# Substitutions in an antibody Fv against a Niveibacterium thioesterase

The target is a thioesterase from Niveibacterium, possibly a single domain of it: MSQAFSGEAAWLLDQVESALGALRAAVAPDCLRLGDAQIQIERSLPRGGDVEHHWTISESGRAGLRVAAYLAERNDPRPAVRISLTYVISDPLSGKPSLLDAERLARLNSLRA

The starting Fv, with VH and VL each numbered sequentially: VH: QVQLVQSGAELKKPGSSVKVSCKASGYTFTDQYMNWVKQAPGQGLEWIGRIDPDDGETHYNQDFKDKATLTVDKSTNTAYMELSSLRSEDTAVYYCARETYFGIEDWGQGTLVTVSS VL: DIQMTQSPSTLSASVGDRVTITCKASENVYNQFSWYQQKPGKAPKLLIYGADNLQTGVPSRFSGSGSGTDFTLTISSLQPDDFATYYCGQGLGDTWTFGQGTKVEVK

The predicted pose of the binder on its target:
């Protein structure tokens, strides 16, 4: 069995990461560095079809964020793919992890459902 | 797989000092803070301070700033805590604890320091 | 500094009981909050991080809830292995603070 999901997994990850603009704005001027991704495919999603993105911040640590996301077809709200992302918040100049302060935690809290 | 192995128990006299070691393995030592925590007999957990192993930067609980000194040796992946001017109330188990991006997760086995005259 | 106050200090319970321990922070700590278990002679063990996330290997009878200032650890059906002392901890900013502990005893 070849890596049947390697290209699909990359495409699915890109779908979620492209939707994280508000998250990136909340941690600015620092960056999000992806440390881990877990993808669970319950059923296939159509390429070129209408795919909806849903994500939440599942946890904010001292320099880490976890994002819980799912993808669904527009006309079927049941999650088809579940994605868990772990990010390290990093100083773009030094590359070192940056601790979340109260101000950025407040911004992140405003993004939680 | 993460392991924090601390040095053995110490019996000390008042006025002396002690240096407790904590050797880390199973992760990149310089990427994560090392914390130290005191637990006196029958008492709760009291945070002493933390050190960033990458550059040696420290933050201390105000109650320990004149008592504890935290250092690291990056070449041996080892953190150290030195306690100075020991008194009987310094008798406790001392833990090192690794802090990940989400908080304190892994703890050493503890080092009993006993101060008696 | 942020102070953490646990309730109760000691709790007597039987196997099978639902146990609830609370912790109150003096300031908003968001989800920067963890629960630890400690048995006699052992190091503390992380149970719950980020207020409600179960650490790997921790039985599902443990759960955490709350955010901001009020947090709860629940053991849905107490087992013999769960008689221990429980600590809350918070790590907002550069410091850590622990609660005073809750001892869960037989009976």
């Amino acid at each position: 069995m070849s890596q049947a999901f390697s290209g699909e997994a990359a495409w699915l990850l890109d779908q979620v990461e492209s939707a994280l603009g508000a998250l990136r704005a909340a941690v600015a001027p620092d960056c999000l560095r992806l440390g881990d991704a877990q993808i669970q495919i319950e059923r296939s999603l159509p390429r070129g079809g209408d795919v909806e993105h849903h994500w939440t911040i599942s946890e904010s640590g001292r320099a880490g964020l976890r994002v819980a996301a799912y993808l669904a077809e527009r006309n079927d709200p049941r999650p088809a793919v579940r994605i868990s992302l772990t990010y390290v918040i990093s100083d773009p100049l030094s590359g070192k992890p940056s601790l979340l302060d109260a101000e950025r935690l407040a911004r992140l809290n405003s993004l939680r459902a | 797989q993460v392991q924090l192995v601390q040095s053995g128990a110490e019996l000390k006299k008042p006025g002396s000092s002690v240096k407790v070691s904590c050797k880390a393995s199973g992760y990149t030592f310089t990427d994560q803070y090392m914390n130290w925590v005191k637990q006196a007999p029958g008492q709760g957990l009291e945070w002493i301070g933390r050190i960033d192993p990458d550059d040696g930067e420290t933050h201390y609980n105000q109650d320990f700033k004149d008592k504890a000194t935290l250092t690291v040796d990056k070449s041996t992946n080892t953190a150290y805590m030195e306690l100075s001017s020991l008194r009987s109330e310094d008798t406790a188990v001392y833990y090192c604890a690794r802090e990940t991006y989400f908080g304190i997760e892994d703890w050493g086995q503890g080092t009993l320091v006993t101060v008696s005259s | 500094d942020i102070q953490m106050t646990q309730s109760p200090s000691t709790l007597s319970a039987s196997v099978g009981d639902r146990v609830t321990i609370t912790c109150k922070a003096s300031e908003n700590v968001y989800n920067q909050f963890s629960w630890y278990q400690q048995k006699p002679g052992k190091a503390p063990k992380l149970l719950i991080y980020g207020a409600d996330n179960l650490q790997t290997g921790v039985p599902s009878r443990f759960s955490g809830s709350g955010s901001g200032t009020d947090f709860t650890l629940t053991i849905s059906s107490l087992q013999p292995d769960d008689f221990a002392t429980y600590y809350c901890g918070q790590g907002l900013g550069d410091t850590w603070t622990f609660g005073q502990g809750t001892k869960v005893e037989v009976k």

All structures and effects on binding described here come from computation, and none has been measured.

1. VH Y101F is predicted to bind far worse than the starting Fv, which remains the working design. In CDR-H3, Tyr101 makes backbone hydrogen bonds with target Arg62, Ala63 and Gly64, and lies against Ala63, Val88 and Pro97. The variant cannot be placed reliably on the target. Phenylalanine lacks only the hydroxyl and could in principle keep these contacts, so they do not explain the loss.

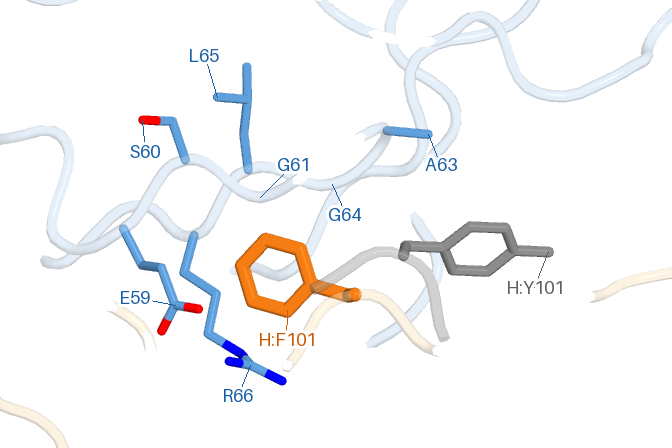
VH Y101F overlaid on the earlier pose near target Ala63, Gly64 and Leu65, with the old side chain gray, the new one orange and target residues blue. Each close-up shows one of several predicted models, with close polar atoms joined by dashes; only those that persist from model to model count as bonds in the text.

2. VL Y30L/N31D, in CDR-L1, brings a large predicted loss. Tyr30 rests on a target helix at Leu105, Ala106 and Asn109, while Asn31 only grazes target Ser60 and Arg112. No dependable model of the complex emerges. Leucine may cover the helix less well than an aromatic ring, but its effect cannot be separated from that of the added charge.

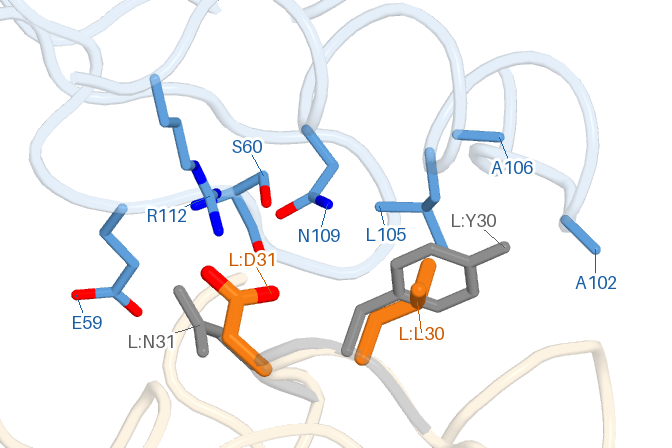
VL Y30L/N31D overlaid on the earlier pose, with target Ser60, Leu105, Ala106, Asn109 and Arg112.

3. With VH F102L, the modelled interaction gets much weaker. Phe102 of CDR-H3 lies across target Glu59, Gly61, Gly64, Leu65, Arg66 and Thr86, a largely strand-built surface. The variant's position is uncertain. Glycines leave backbone exposed for a flat ring to cover, and branched leucine probably fits this surface poorly despite being hydrophobic.

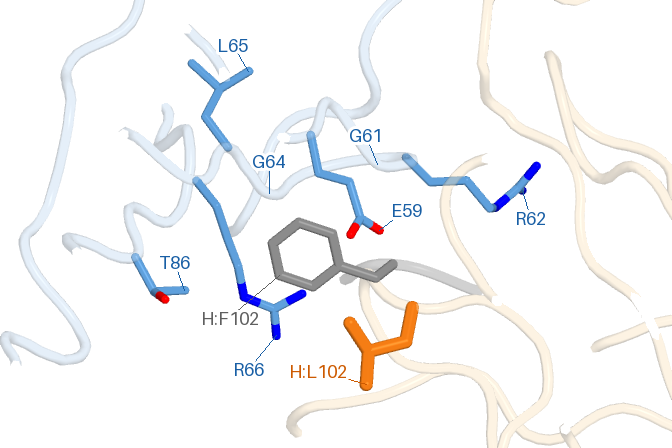
VH F102L overlaid on the earlier pose, with target Glu59, Gly61, Gly64, Leu65, Arg66 and Thr86.

4. VL Y30S is computed to be unfavorable. It removes the ring that covers target Leu105, Ala106 and Asn109, and leaves the binding arrangement unresolved. Because this substitution stands alone, it shows that Tyr30 matters in the model. Small, polar serine presumably buries too little of the helix.

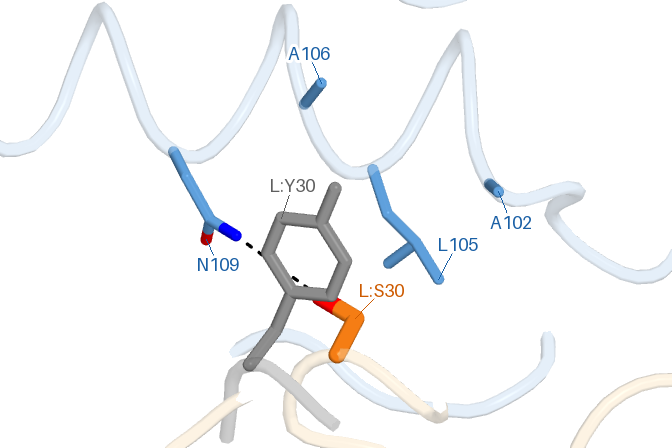
VL Y30S beside target Ala102, Leu105, Ala106 and Asn109.

5. VH Y101P is predicted to be severely damaging, and yields no trustworthy complex. Proline has no amide hydrogen and restricts the backbone, which could disrupt pairing with target Arg62 to Gly64. It also lacks the ring that meets target Val88 and Pro97. Since phenylalanine fares badly too, the preference seems to be for tyrosine itself.

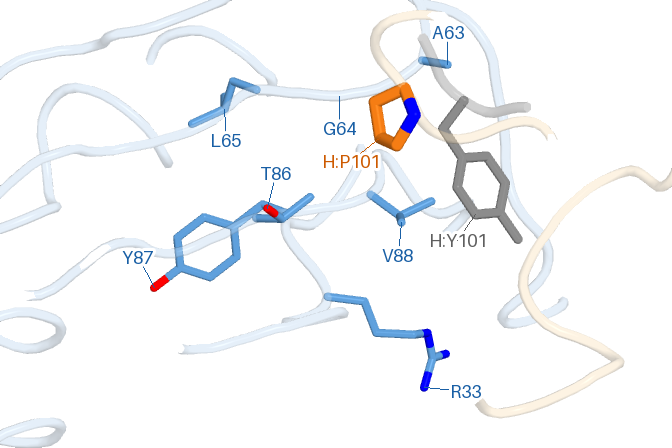
VH Y101P with target Ala63, Gly64, Leu65, Thr86 and Val88.

6. The CDR-L3 pair L92H/G93T in VL is predicted to bind worse. Leu92 makes only glancing contact with target Arg62 and Leu105, whereas the Gly93 backbone hydrogen-bonds to Arg62. The new contacts cannot be established. A branched threonine might distort that backbone, though the histidine could equally be responsible.

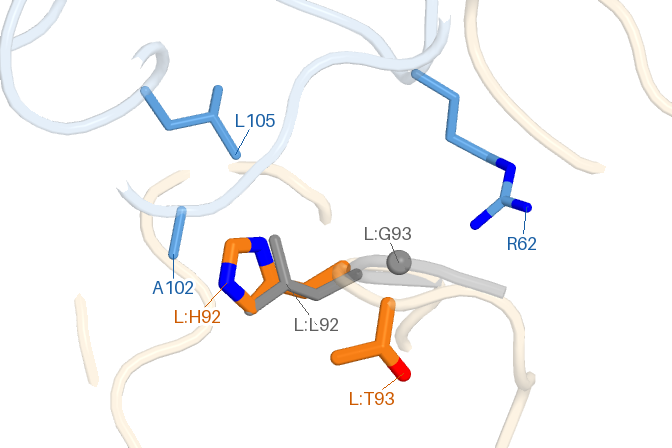
VL L92H/G93T overlaid on the earlier pose, with target Arg62, Ala102 and Leu105.

7. VL N31D/L92Y gives a predicted loss, leaving the starting Fv as the working design. Both original residues are peripheral, with Asn31 near target Ser60 and Arg112, and Leu92 near target Arg62 and Leu105. The variant has no well-defined placement, and such light contacts do not account for the result.

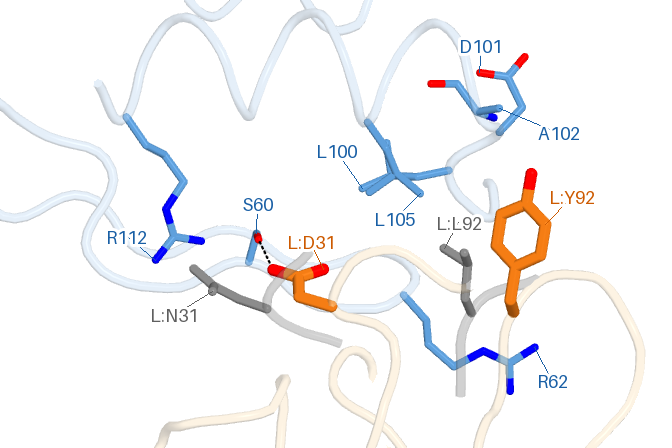
VL N31D/L92Y with target Ser60, Arg62, Leu105 and Arg112.

8. VL N53I/G91Q is predicted to bind better and becomes the working design. In CDR-L2, Ile53 lies against target Glu59, as asparagine did. In CDR-L3, Gln91 keeps glycine's backbone hydrogen bond to target Arg62 and adds packing against it. Elsewhere, VH Glu57 gains a salt bridge to target Lys96, and VH Tyr33 loses its packing with target Leu99. Fuller enclosure of Arg62 may help, but neither substitution is tested alone.

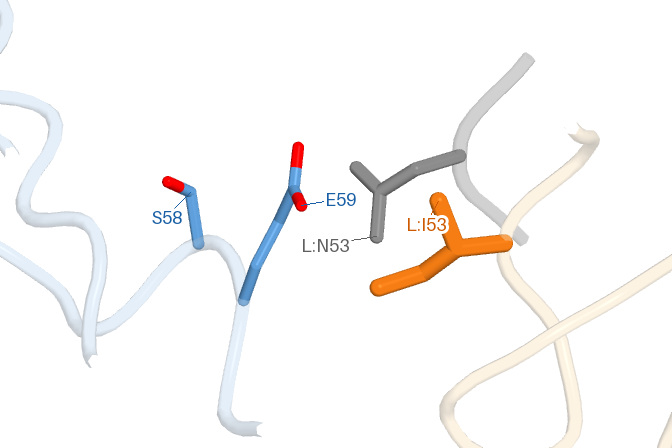
VL N53I beside target Ser58 and Glu59.

9. VH Y33W with VL G50E strengthens the modelled interaction, and both are carried forward. In CDR-H1, Tyr33 only brushes target Pro97 and Leu99, while the larger tryptophan settles against both. In CDR-L2, Gly50 has no lasting contact, but Glu50 packs against target Glu59 and Ser60 and hydrogen-bonds to the Ser60 backbone. The additions apparently outweigh the like charge of Glu59 and the loss of VH Phe102 packing on target Ser60 and of a VL Tyr30 hydrogen bond to the target Ala102 backbone.

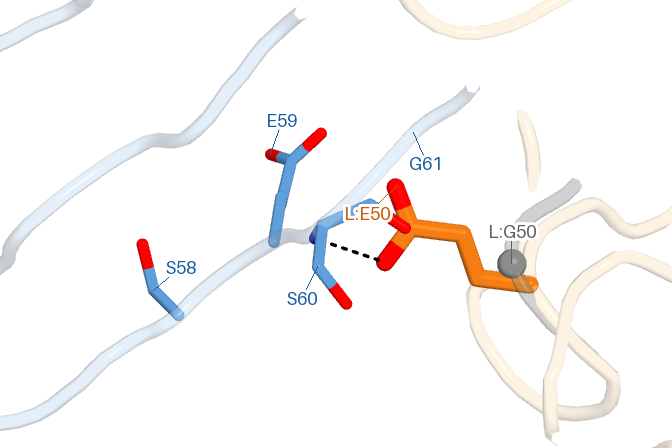
VL G50E beside target Ser58, Glu59, Ser60 and Gly61.

10. VL N31A/G93P is computed to be highly unfavorable. In the working design, Asn31 now hydrogen-bonds to target Ser60, including its backbone, and alanine loses this contact. Pro93 meets target Asp101 but gives up glycine's backbone bond to target Arg62. VL Gln32 and Gln91 also lose bonds, to Ser60 and Arg62 respectively. VL Glu50 gains a hydrogen bond to Ser60 and a salt bridge to target Arg112, which seem too little to offset the disrupted network.

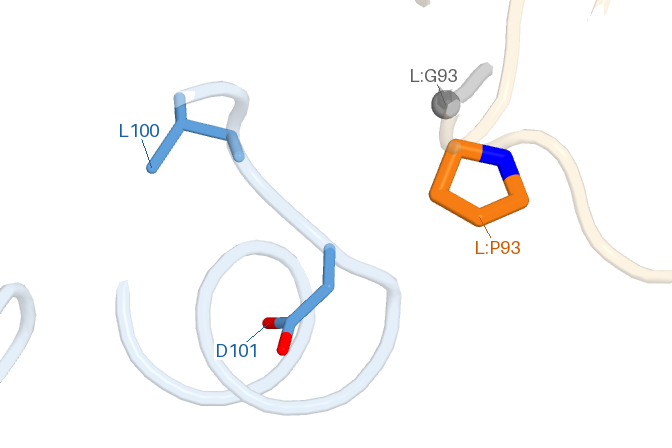
VL G93P beside target Leu100 and Asp101.

11. VH W33Y is predicted to bind worse, so Trp33 stays. Tyrosine again scarcely reaches target Pro97 and Leu99, where tryptophan fits closely. This reversal isolates one substitution from step 9 and supports a contribution from Trp33, probably because its larger ring system spans the gap to this nonpolar stretch of loop.

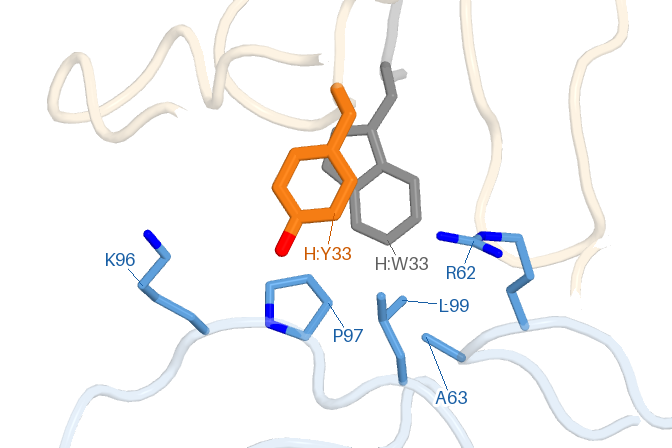
VH W33Y with target Arg62, Pro97 and Leu99.

12. A large predicted loss follows VL Y30R/G93K. Tyr30 covers target Ala102, Leu105 and Ala106 in the working design, and the Gly93 backbone bonds to target Arg62. The variant cannot be positioned with confidence. Arginine seems a poor match for the nonpolar helix face, and lysine could be repelled by Arg62, so either may contribute.

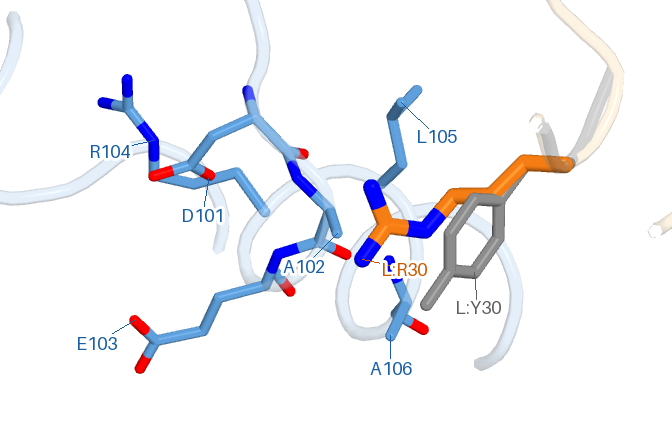
VL Y30R overlaid on the earlier pose, with target Ala102, Leu105 and Ala106.

13. VH F102Y with VL L92K is predicted to be strongly damaging. Phe102 covers the patch around target Gly64, Leu65 and Arg66, while Leu92 skirts target Arg62 and the stretch from Leu100 to Leu105. No reliable structure shows what replaces these contacts. The added hydroxyl may lack room, or the lysine may sit too near Arg62.

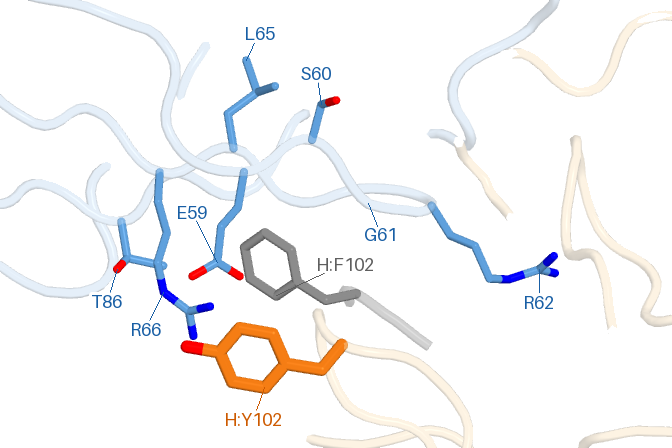
VH F102Y overlaid on the earlier pose, with target Glu59, Gly61, Leu65, Arg66 and Thr86.

14. With VH E99D and VL Y30K, the modelled interaction becomes far weaker and its geometry uncertain. Glu99 of CDR-H3 packs against target Arg62 and forms a salt bridge with it. Aspartate keeps the charge but may fall short. Lysine meanwhile removes the ring from target Ala102, Leu105 and Ala106, and since every replacement of Tyr30 has accompanied a loss, Asp99 cannot be singled out.

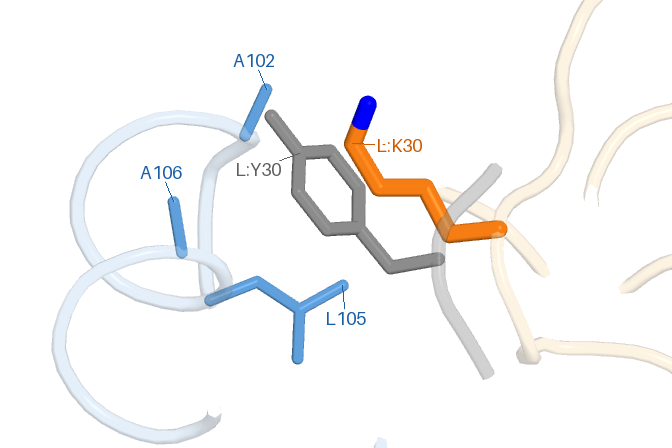
VL Y30K beside target Ala102, Leu105 and Ala106.

15. VH W33V/R50W is predicted to bind much worse. Valine loses tryptophan's contact with target Pro97 and Leu99, consistent with the size preference inferred in step 11. In CDR-H2, replacing Arg50 removes a positive charge close to target Arg62, but Trp50 hardly meets that residue. Any relief of repulsion appears insufficient in this combination.

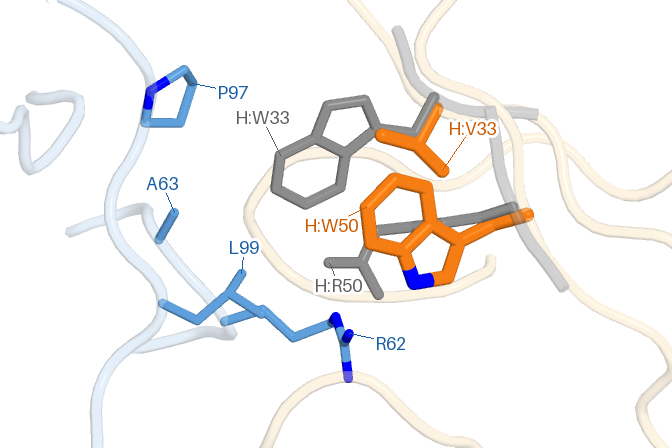
VH W33V/R50W with target Arg62, Ala63, Pro97 and Leu99.

16. VH D52G with VL W96E is computed to be unfavorable. Glycine abolishes the salt bridge from CDR-H2 Asp52 to target Lys96. In CDR-L3, Glu96 forms a salt bridge with target Arg62 in place of tryptophan's packing, and VH Glu99 also stops packing against that arginine. The new charge pair apparently does not repay the lost one and the reduced burial.

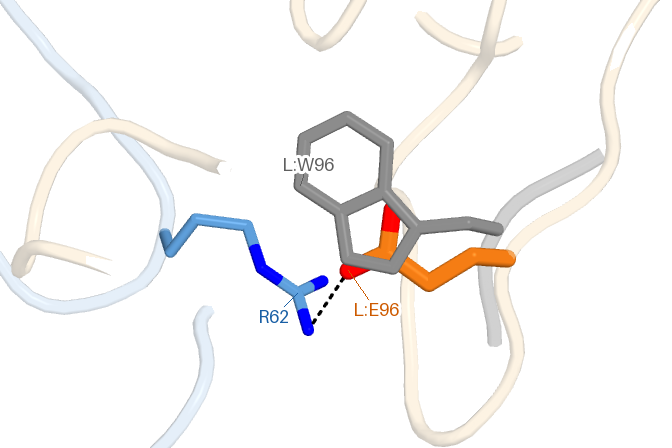
VL W96E beside target Arg62.

17. VH I104S is predicted to be advantageous and is kept. Neither side chain at this CDR-H3 position makes sustained contact with the target. VL Tyr30 regains its hydrogen bond to the target Ala102 backbone, and VL Glu50 gains packing with target Gly61. In exchange, VH Trp33 loses packing with target Pro97, VH Phe102 with Gly61, and VL Tyr49 loses a hydrogen bond to target Glu59. The effect is presumably indirect, perhaps through loop shape, and the contacts alone do not explain it.

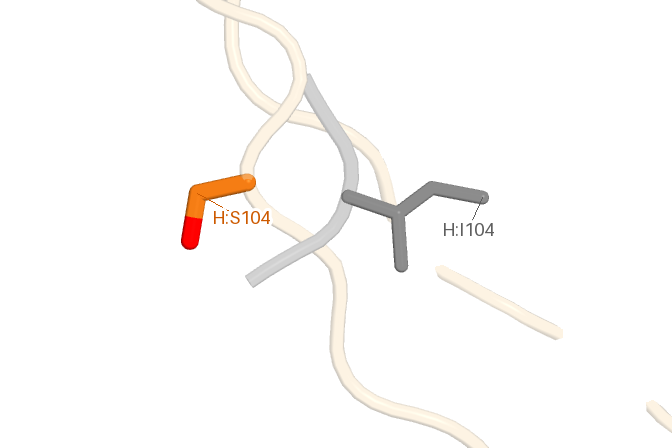
VH I104S, with no target residue close enough to be drawn.

The best design overall carries VH Y33W/I104S and VL G50E/N53I/G91Q. It is predicted to bind far better than the starting Fv, with moderate confidence in the modelled interface.

Its sequence is: VH: QVQLVQSGAELKKPGSSVKVSCKASGYTFTDQWMNWVKQAPGQGLEWIGRIDPDDGETHYNQDFKDKATLTVDKSTNTAYMELSSLRSEDTAVYYCARETYFGSEDWGQGTLVTVSS VL: DIQMTQSPSTLSASVGDRVTITCKASENVYNQFSWYQQKPGKAPKLLIYEADILQTGVPSRFSGSGSGTDFTLTISSLQPDDFATYYCGQQLGDTWTFGQGTKVEVK

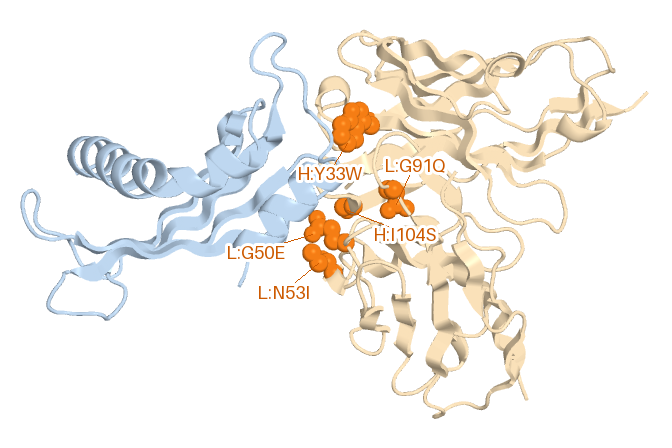
The final complex, with the target pale blue, the Fv pale orange and side chains that differ from the start as orange spheres.

The predictions favor a binder that surrounds the target's Arg62 loop and places aromatic rings on the neighboring surfaces. VH Tyr101 pairs its backbone with target Arg62 to Gly64, and even phenylalanine is disfavored there. VH Phe102 covers the adjoining strands better than leucine, VL Tyr30 suits the helix at target Ala102 to Ala106, and VH position 33 prefers a large tryptophan reaching target Leu99.

Among polar contacts, the favored design keeps acidic VH Glu99 at target Arg62, and VH Asp52, Asp55 and Glu57 around target Lys96. Backbone hydrogen bonds from VL Gln91 and Gly93 hold Arg62, while VL Asn31 and Gln32 bond to the target backbone at Ser60 and Gly61. VL Glu50 and Ile53 pack against target Glu59, although neither is shown to help alone. Away from the contact surface, serine is preferred to isoleucine at VH position 104.

The predictions argue against shrinking the key aromatic residues or putting proline where the backbone makes hydrogen bonds. With less certainty, because the evidence comes from paired substitutions, they also disfavor replacing VL Gly93, adding positive charge near Arg62 or the helix, and giving up existing contacts for a new salt bridge.